Interviewer: What surface does the binder cover?

Designer: A largely helical face of a ProQ/FINO family protein from Ectothiorhodospira haloalkaliphila, where tyrosine and aliphatic side chains lie among many charged ones. All structures and outcomes here are computed, and none is measured in an assay.

Interviewer: The target sequence is MTQVPPLNARQRRIHARKQAIKWLKQRWPRVFAGQPVPLSLGANERILQARLEDPQAPPARSVKDALRWWVNQPPYLRRVAAGQPRRDLEGQEVEPVTSEHQAYARIRYREIKRRRDPEVATSGSS

The starting minibinder, our initial working design, is QEEEELAFLRSLDRREKRRLLRAMEQRFGASEFDEFFGLGEDEDEDAEEFIALVRAMFLANREKGKRVLAAMQ

This is the structural model for those sequences.
């Protein structure tokens, strides 16, 4: 274990989000531990309800921040845009991704890739 | 038009953001809205991220977006 220097507010928020992501992966490994899969509609509400029953769960704010991050990461958006089936928290396919949601994901994916200036964008043909 | 929409979204105070989110929830569906926003309003949410999410939903379905904006008037 290494000592962590004092964190500023931004670093504390990122740290809390990382802890919440770790909790999600431990609690529901079938949908969080591997590559992202589109989540069933209503999964976020079930996660917050499960948080209330787990004394080790992160604060609600940290879980919300983690879920927002998770569903906005490029690999997740790409899978929604491709129309991969939505899975419940136990990993079962439960419903399709609608064309409206696929369009949303394509728009968000393009925007995030353009803004982030990732190595993928800089390592392209230029 | 895009700049006008952005300026409108930036001008919203906390109560107006809540109204917008409720209108979006009604037009796009609560479960669908939760997926895109990660469970709705966050008091300390980054304003640019909020705007980007709202714009993406409006672009994905212009008719629902128009109905949401009409409900804000």

The binder's G38, in a loop, only grazes target N44 and R68. How would G38Q change predicted engagement?

Designer: It stays about the same, so we keep glycine. The glutamine rests against N44 and hydrogen-bonds to it, but an exposed bond may gain little over one to water.

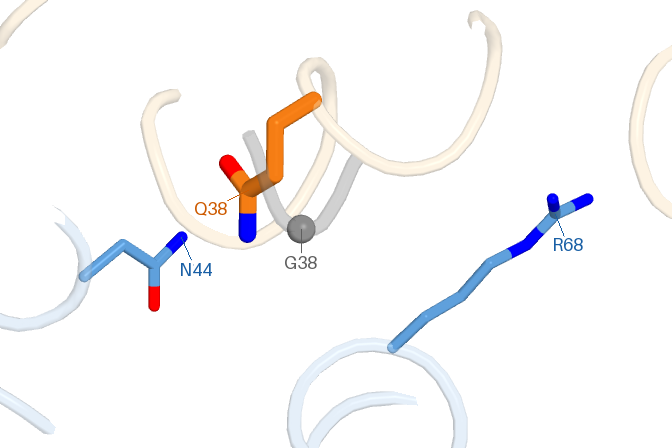
G38Q beside target N44 and R68, with the old side chain gray, the new one orange and target residues blue. These views use one predicted model apiece and draw its polar contacts as dashes; the text counts only contacts that most of the models share.

Interviewer: In binder helix 3, A30 has no steady contact, while E32 touches target H101 and sits near target E100. With A30P and E32S, should we expect improvement?

Designer: Yes, improvement is expected, and this mutant becomes the working design. P30 stays off the target, S32 brushes H101, and binder L53 gains contact with target Y104. Removing a negative charge beside E100 plausibly helps, though the proline may contribute too.

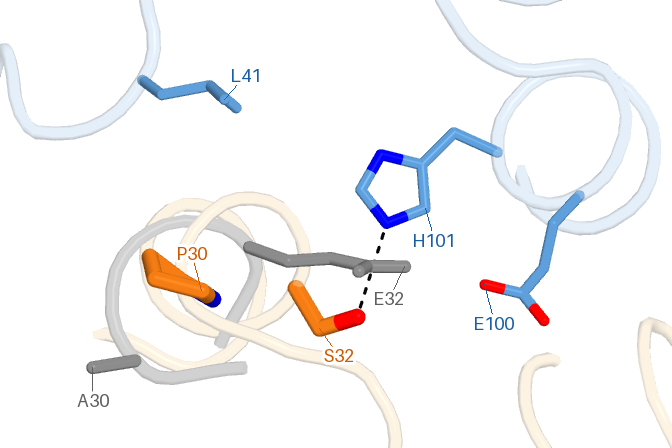
E32S and A30P with target L41, E100 and H101.

Interviewer: In binder helix 5, A56 nestles against target Y104, I107 and R108, and L59 against I107. Would A56P with L59E leave predicted binding unaffected?

Designer: No, it drops sharply, and the binder has no reliable placement. Proline can disrupt a helix, and glutamate puts charge against a hydrophobic partner, so either could be responsible.

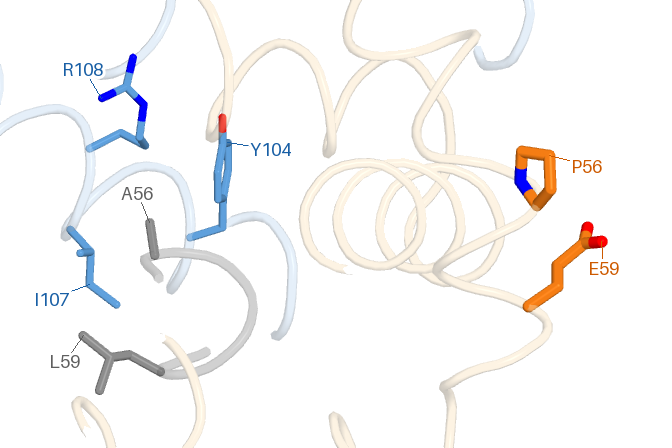
A56P and L59E laid onto the earlier pose, with target Y104, I107 and R108.

Interviewer: The binder's A60, in the same helix, lies against target A103 and Y104. Does predicted binding go down with A60L?

Designer: Yes, it goes down. Leucine reaches target E100, A103 and I107, but the binder shifts. Its L53 trades Y104 for R108, its N61 loses a hydrogen bond to E100, and its D46 loses a salt bridge to target R68. The space seems too tight for leucine.

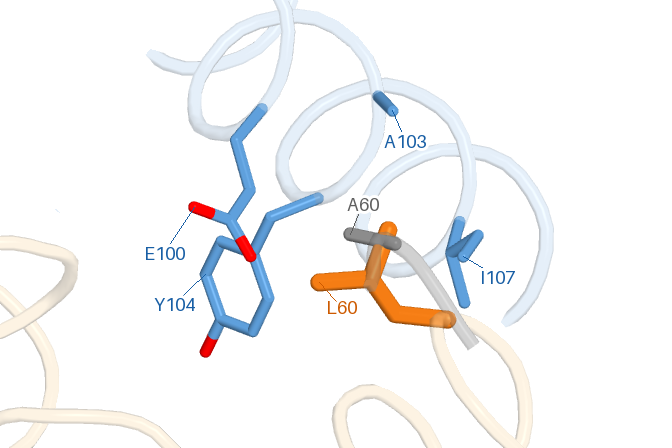
A60L with target E100, A103, Y104 and I107.

Interviewer: Binder E49 forms salt bridges with target R108 and R115. How would E49D, together with A60K at that A103 and Y104 contact, change engagement?

Designer: The prediction is far weaker, with no dependable arrangement of the complex. Aspartate may fall short of the arginines, and lysine may crowd the spot as leucine seemed to. This mutant cannot separate the effects.

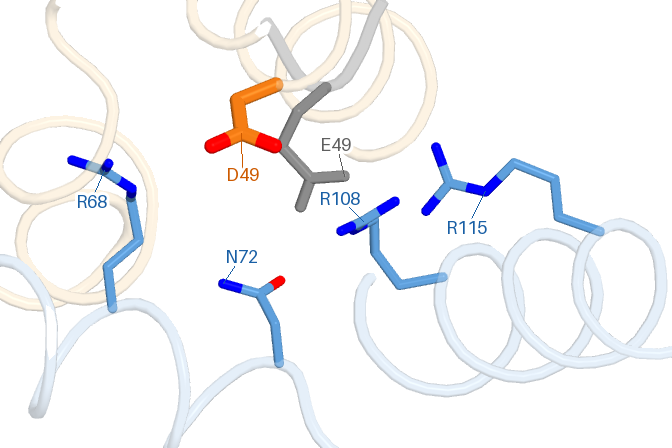
E49D laid onto the earlier pose, with target R68, N72, R108 and R115.

Interviewer: If we introduced E49Y at those salt bridges and A56F against target Y104, I107 and R108, should we expect improvement?

Designer: No, expect a steep decline, with the binding mode left uncertain. Tyrosine gives up the negative charge, and phenylalanine probably needs more room than alanine's niche offers.

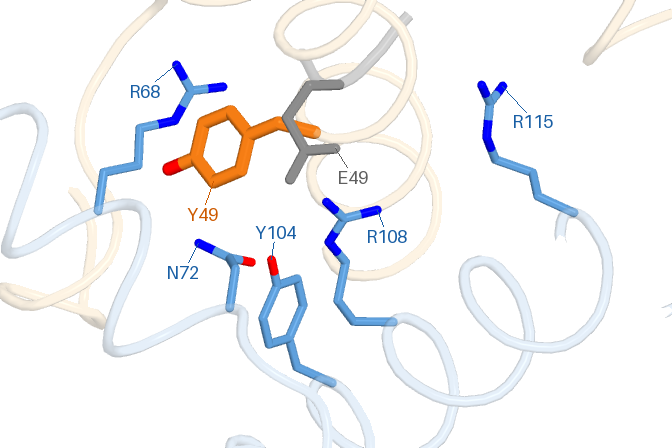
E49Y with target R68, N72, Y104, R108 and R115.

Interviewer: Binder S32 lightly touches target H101. Would S32P, with E49R at the arginine contact, leave predicted binding unaffected?

Designer: No, it falls a long way, and no trustworthy pose emerges. Arginine at 49 would face like charges, while proline could distort helix 3.

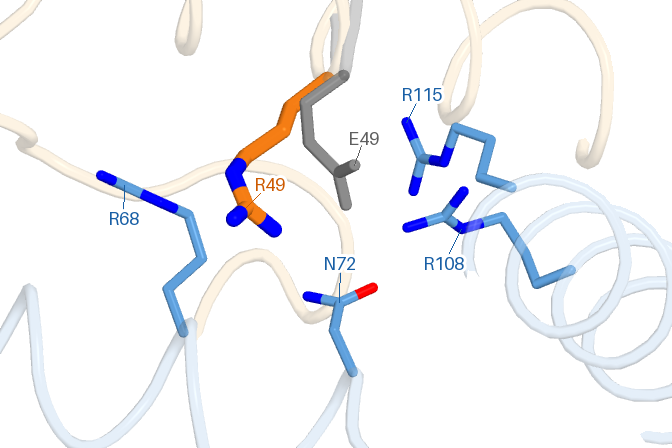
E49R laid onto the earlier pose, with target R68, N72, R108 and R115.

Interviewer: The binder's E45, in helix 4, pairs with target R10. Does predicted binding go down with E45Q plus E49D at the R108 and R115 bridges?

Designer: Yes, heavily, and the placement is again uncertain. Both mutants containing D49 fare badly, which hints that reach matters as well as charge, but losing the R10 bridge could also count.

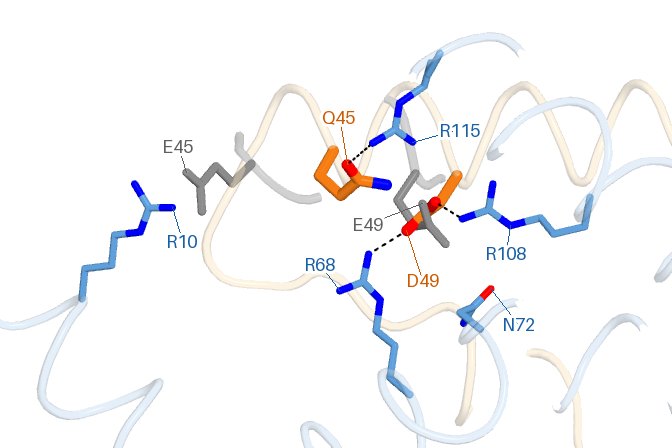
E49D and E45Q with target R10, R68, N72, R108 and R115.

Interviewer: Binder E35 now leans on target Y104, as does A56. How would E35L with A56Y change engagement?

Designer: It weakens greatly in the prediction, which finds no convincing complex. Another large ring at 56 suggests crowding, although the loss of polar E35 is not tested separately.

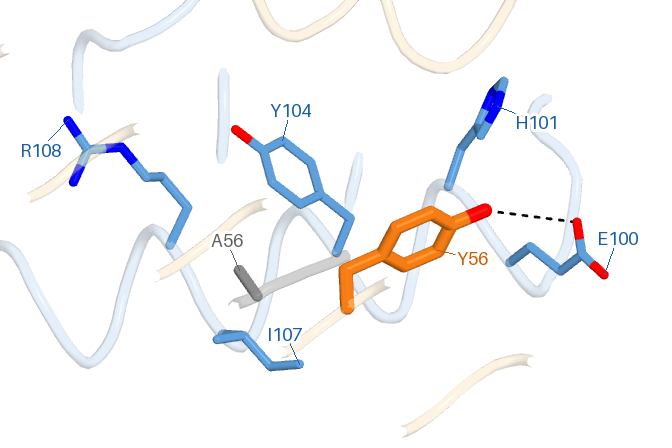
A56Y with target E100, H101, Y104, I107 and R108.

Interviewer: Binder F33 skims target N44, and binder L53 rests on Y104. With F33A and L53R, should we expect improvement?

Designer: No, expect a decline. A33 makes no steady contact, and R53 only grazes Y104 and R108. Binder D46 loses its bridge to R68, though other contacts form, including binder D44 with target R13. Trading a hydrophobic contact for a positive charge near arginines may be the cost.

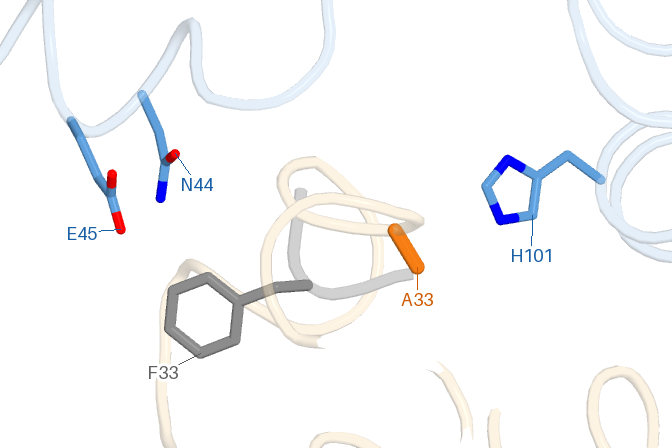
F33A with target N44, E45 and H101.

Interviewer: Binder D34 lightly touches target L39, G42, N44 and V71, and the binder's own L39, in a loop, lies against target R68. Would D34Y with L39I leave predicted binding unaffected?

Designer: No, it rises, and both changes enter the working design. Y34 has no steady contact here, I39 still meets R68, and binder D42 gains a salt bridge to target R61. The contacts at the changed positions don't explain the gain.

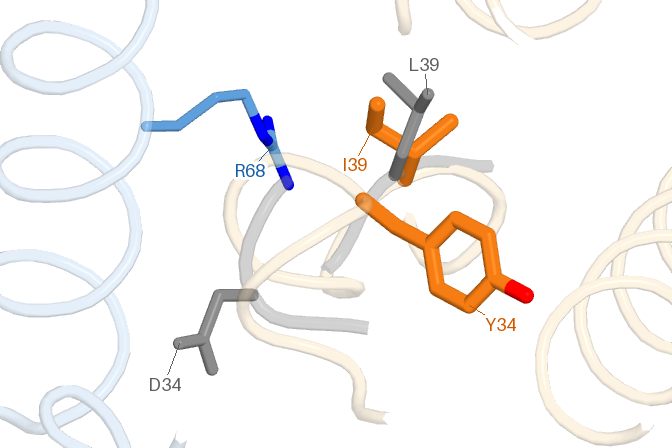
D34Y and L39I near target R68, with the old binder laid onto the new pose.

Interviewer: Binder F33 now has no steady contact, and D42 bridges to target R13 and R61. Does predicted binding go down with F33H and D42N?

Designer: No, it stays about level, and we keep neither. H33 remains off the target, while N42 hydrogen-bonds to target R13 and D65. Those bonds may make up for the lost salt bridges.

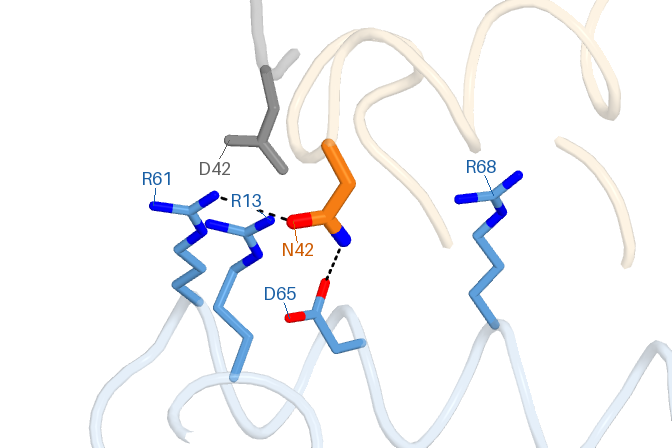
D42N with target R13, R61, D65 and R68, the old binder laid onto the new pose.

Interviewer: How would E49I alone, replacing the partner of target R108 and R115, change engagement?

Designer: Predicted engagement weakens greatly. Isoleucine only skims target R68 and R108, and the binder shifts, with its E35 leaving Y104 and its I39 leaving R68. This isolates position 49 and suggests that glutamate's salt bridges anchor the pose, consistent with every other replacement there.

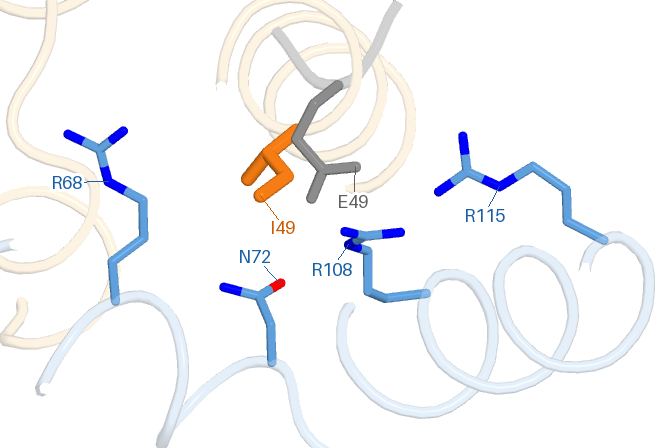
E49I with target R68, N72, R108 and R115.

Interviewer: Binder A52 brushes target R108, E111 and R115, and L53 now just brushes Y104 and R108. With A52S and L53R, should we expect improvement?

Designer: Yes, improvement is expected, and both are carried forward. S52 hydrogen-bonds to R108. R53 lies along R108 despite like charges there and at R68, while some contacts lapse, including binder D42 with target R61. Since L53R appeared earlier in a poorer mutant, the serine's bond is an attractive explanation, but the backgrounds differ and neither change is isolated.

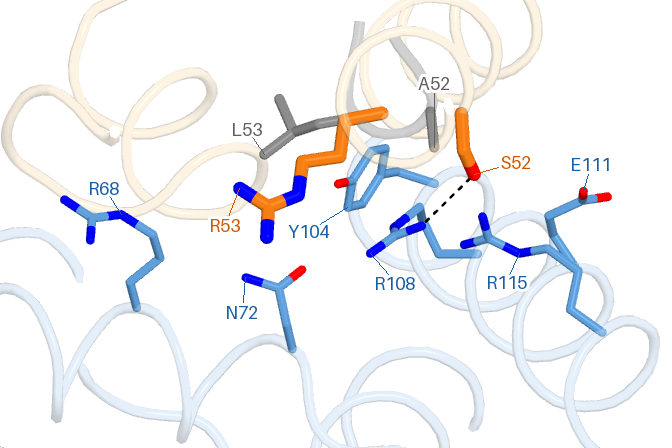
L53R and A52S with target R68, N72, Y104, R108, E111 and R115.

Interviewer: Binder F33 still has no steady contact. Would F33A alone leave predicted binding unaffected?

Designer: Yes, essentially unaffected, so F33 stays. Alanine makes no steady contact either, and binder D42 loses its R13 bridge and nears target D65 without evident cost. That points tentatively to L53R in the earlier decline of F33A with L53R.

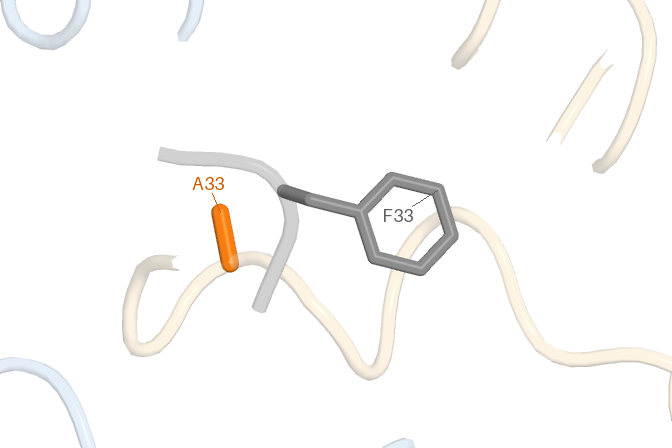
F33A, with the old binder laid onto the new pose and no target residue close enough to draw.

Interviewer: In the working design, D42 bridges to target R13 and S52 bonds to target R108. Does predicted binding go down with D42E and S52Y?

Designer: Yes, it goes down. E42 keeps the bridge and touches target R68, while Y52 lies against target E111 and R115 without the R108 bond. The pose shifts, and binder F28 leaves target E100. The bulky ring may displace the helix, though D42E could share the blame.

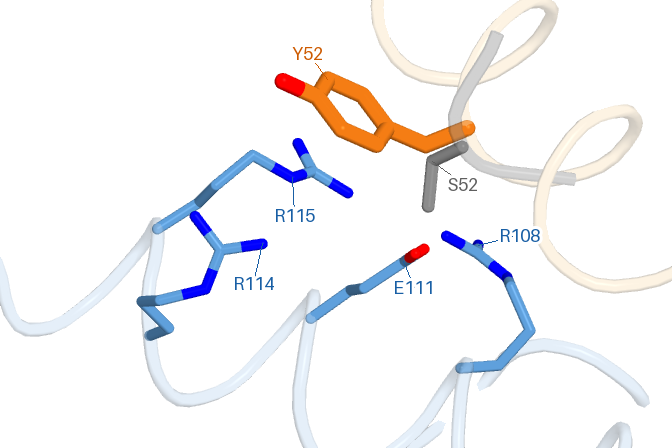
S52Y with target R108, E111, R114 and R115.

Interviewer: Binder M57 sits against target Y104. How would M57A change engagement?

Designer: It strengthens predicted engagement, and we keep it. Alanine still touches Y104, and binder E35 gains contact with target Y76. A smaller side chain probably lets the helix settle more comfortably over Y104.

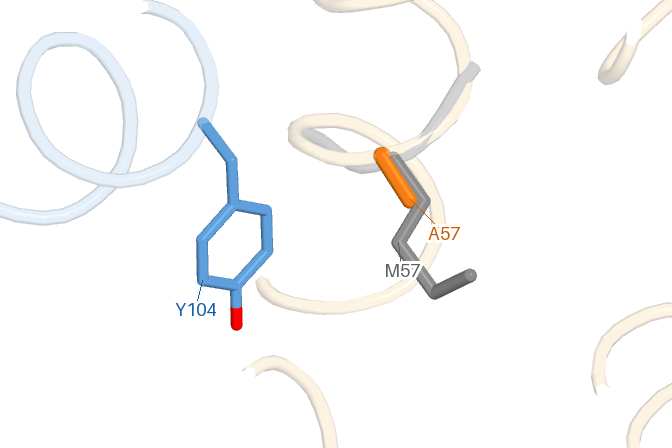
M57A with target Y104.

Interviewer: Which design comes out best overall?

Designer: That one, carrying A30P, E32S, D34Y, L39I, A52S, L53R and M57A. It is predicted to bind far better than the start, with a confidently modelled interface.

Its sequence is QEEEELAFLRSLDRREKRRLLRAMEQRFGPSSFYEFFGIGEDEDEDAEEFISRVRAAFLANREKGKRVLAAMQ

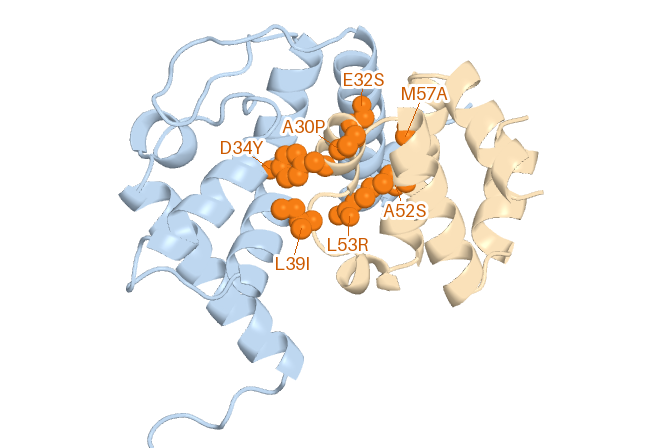
The final complex, with the target pale blue, the binder pale orange and side chains that differ from the start as orange spheres.

Interviewer: What does this target want from a binder?

Designer: The predictions favor a close fit to the target helix bearing A103, Y104, I107 and R108. That means alanines at binder positions 56, 57 and 60, flanked by hydrophobic F36 on H101 and Y104, and L59 on I107. They favor glutamate at 49 to reach R108 and R115, and a small polar residue at 52 to bond with R108. Near target E100, they favor neutral S32, with binder N61 and K64 supplying a hydrogen bond and a salt bridge.

In the final model, binder E35 also engages target Y76 and R86, Y34 now meets target N44 and V71, and I39 meets target N44, K64 and L67, though their separate contributions are unknown. Binder positions 33 and 38 look tolerant.

The predictions argue against replacing E49 or enlarging A60 and, from paired changes only, against bulk at 52 or 56 and proline within helix 5.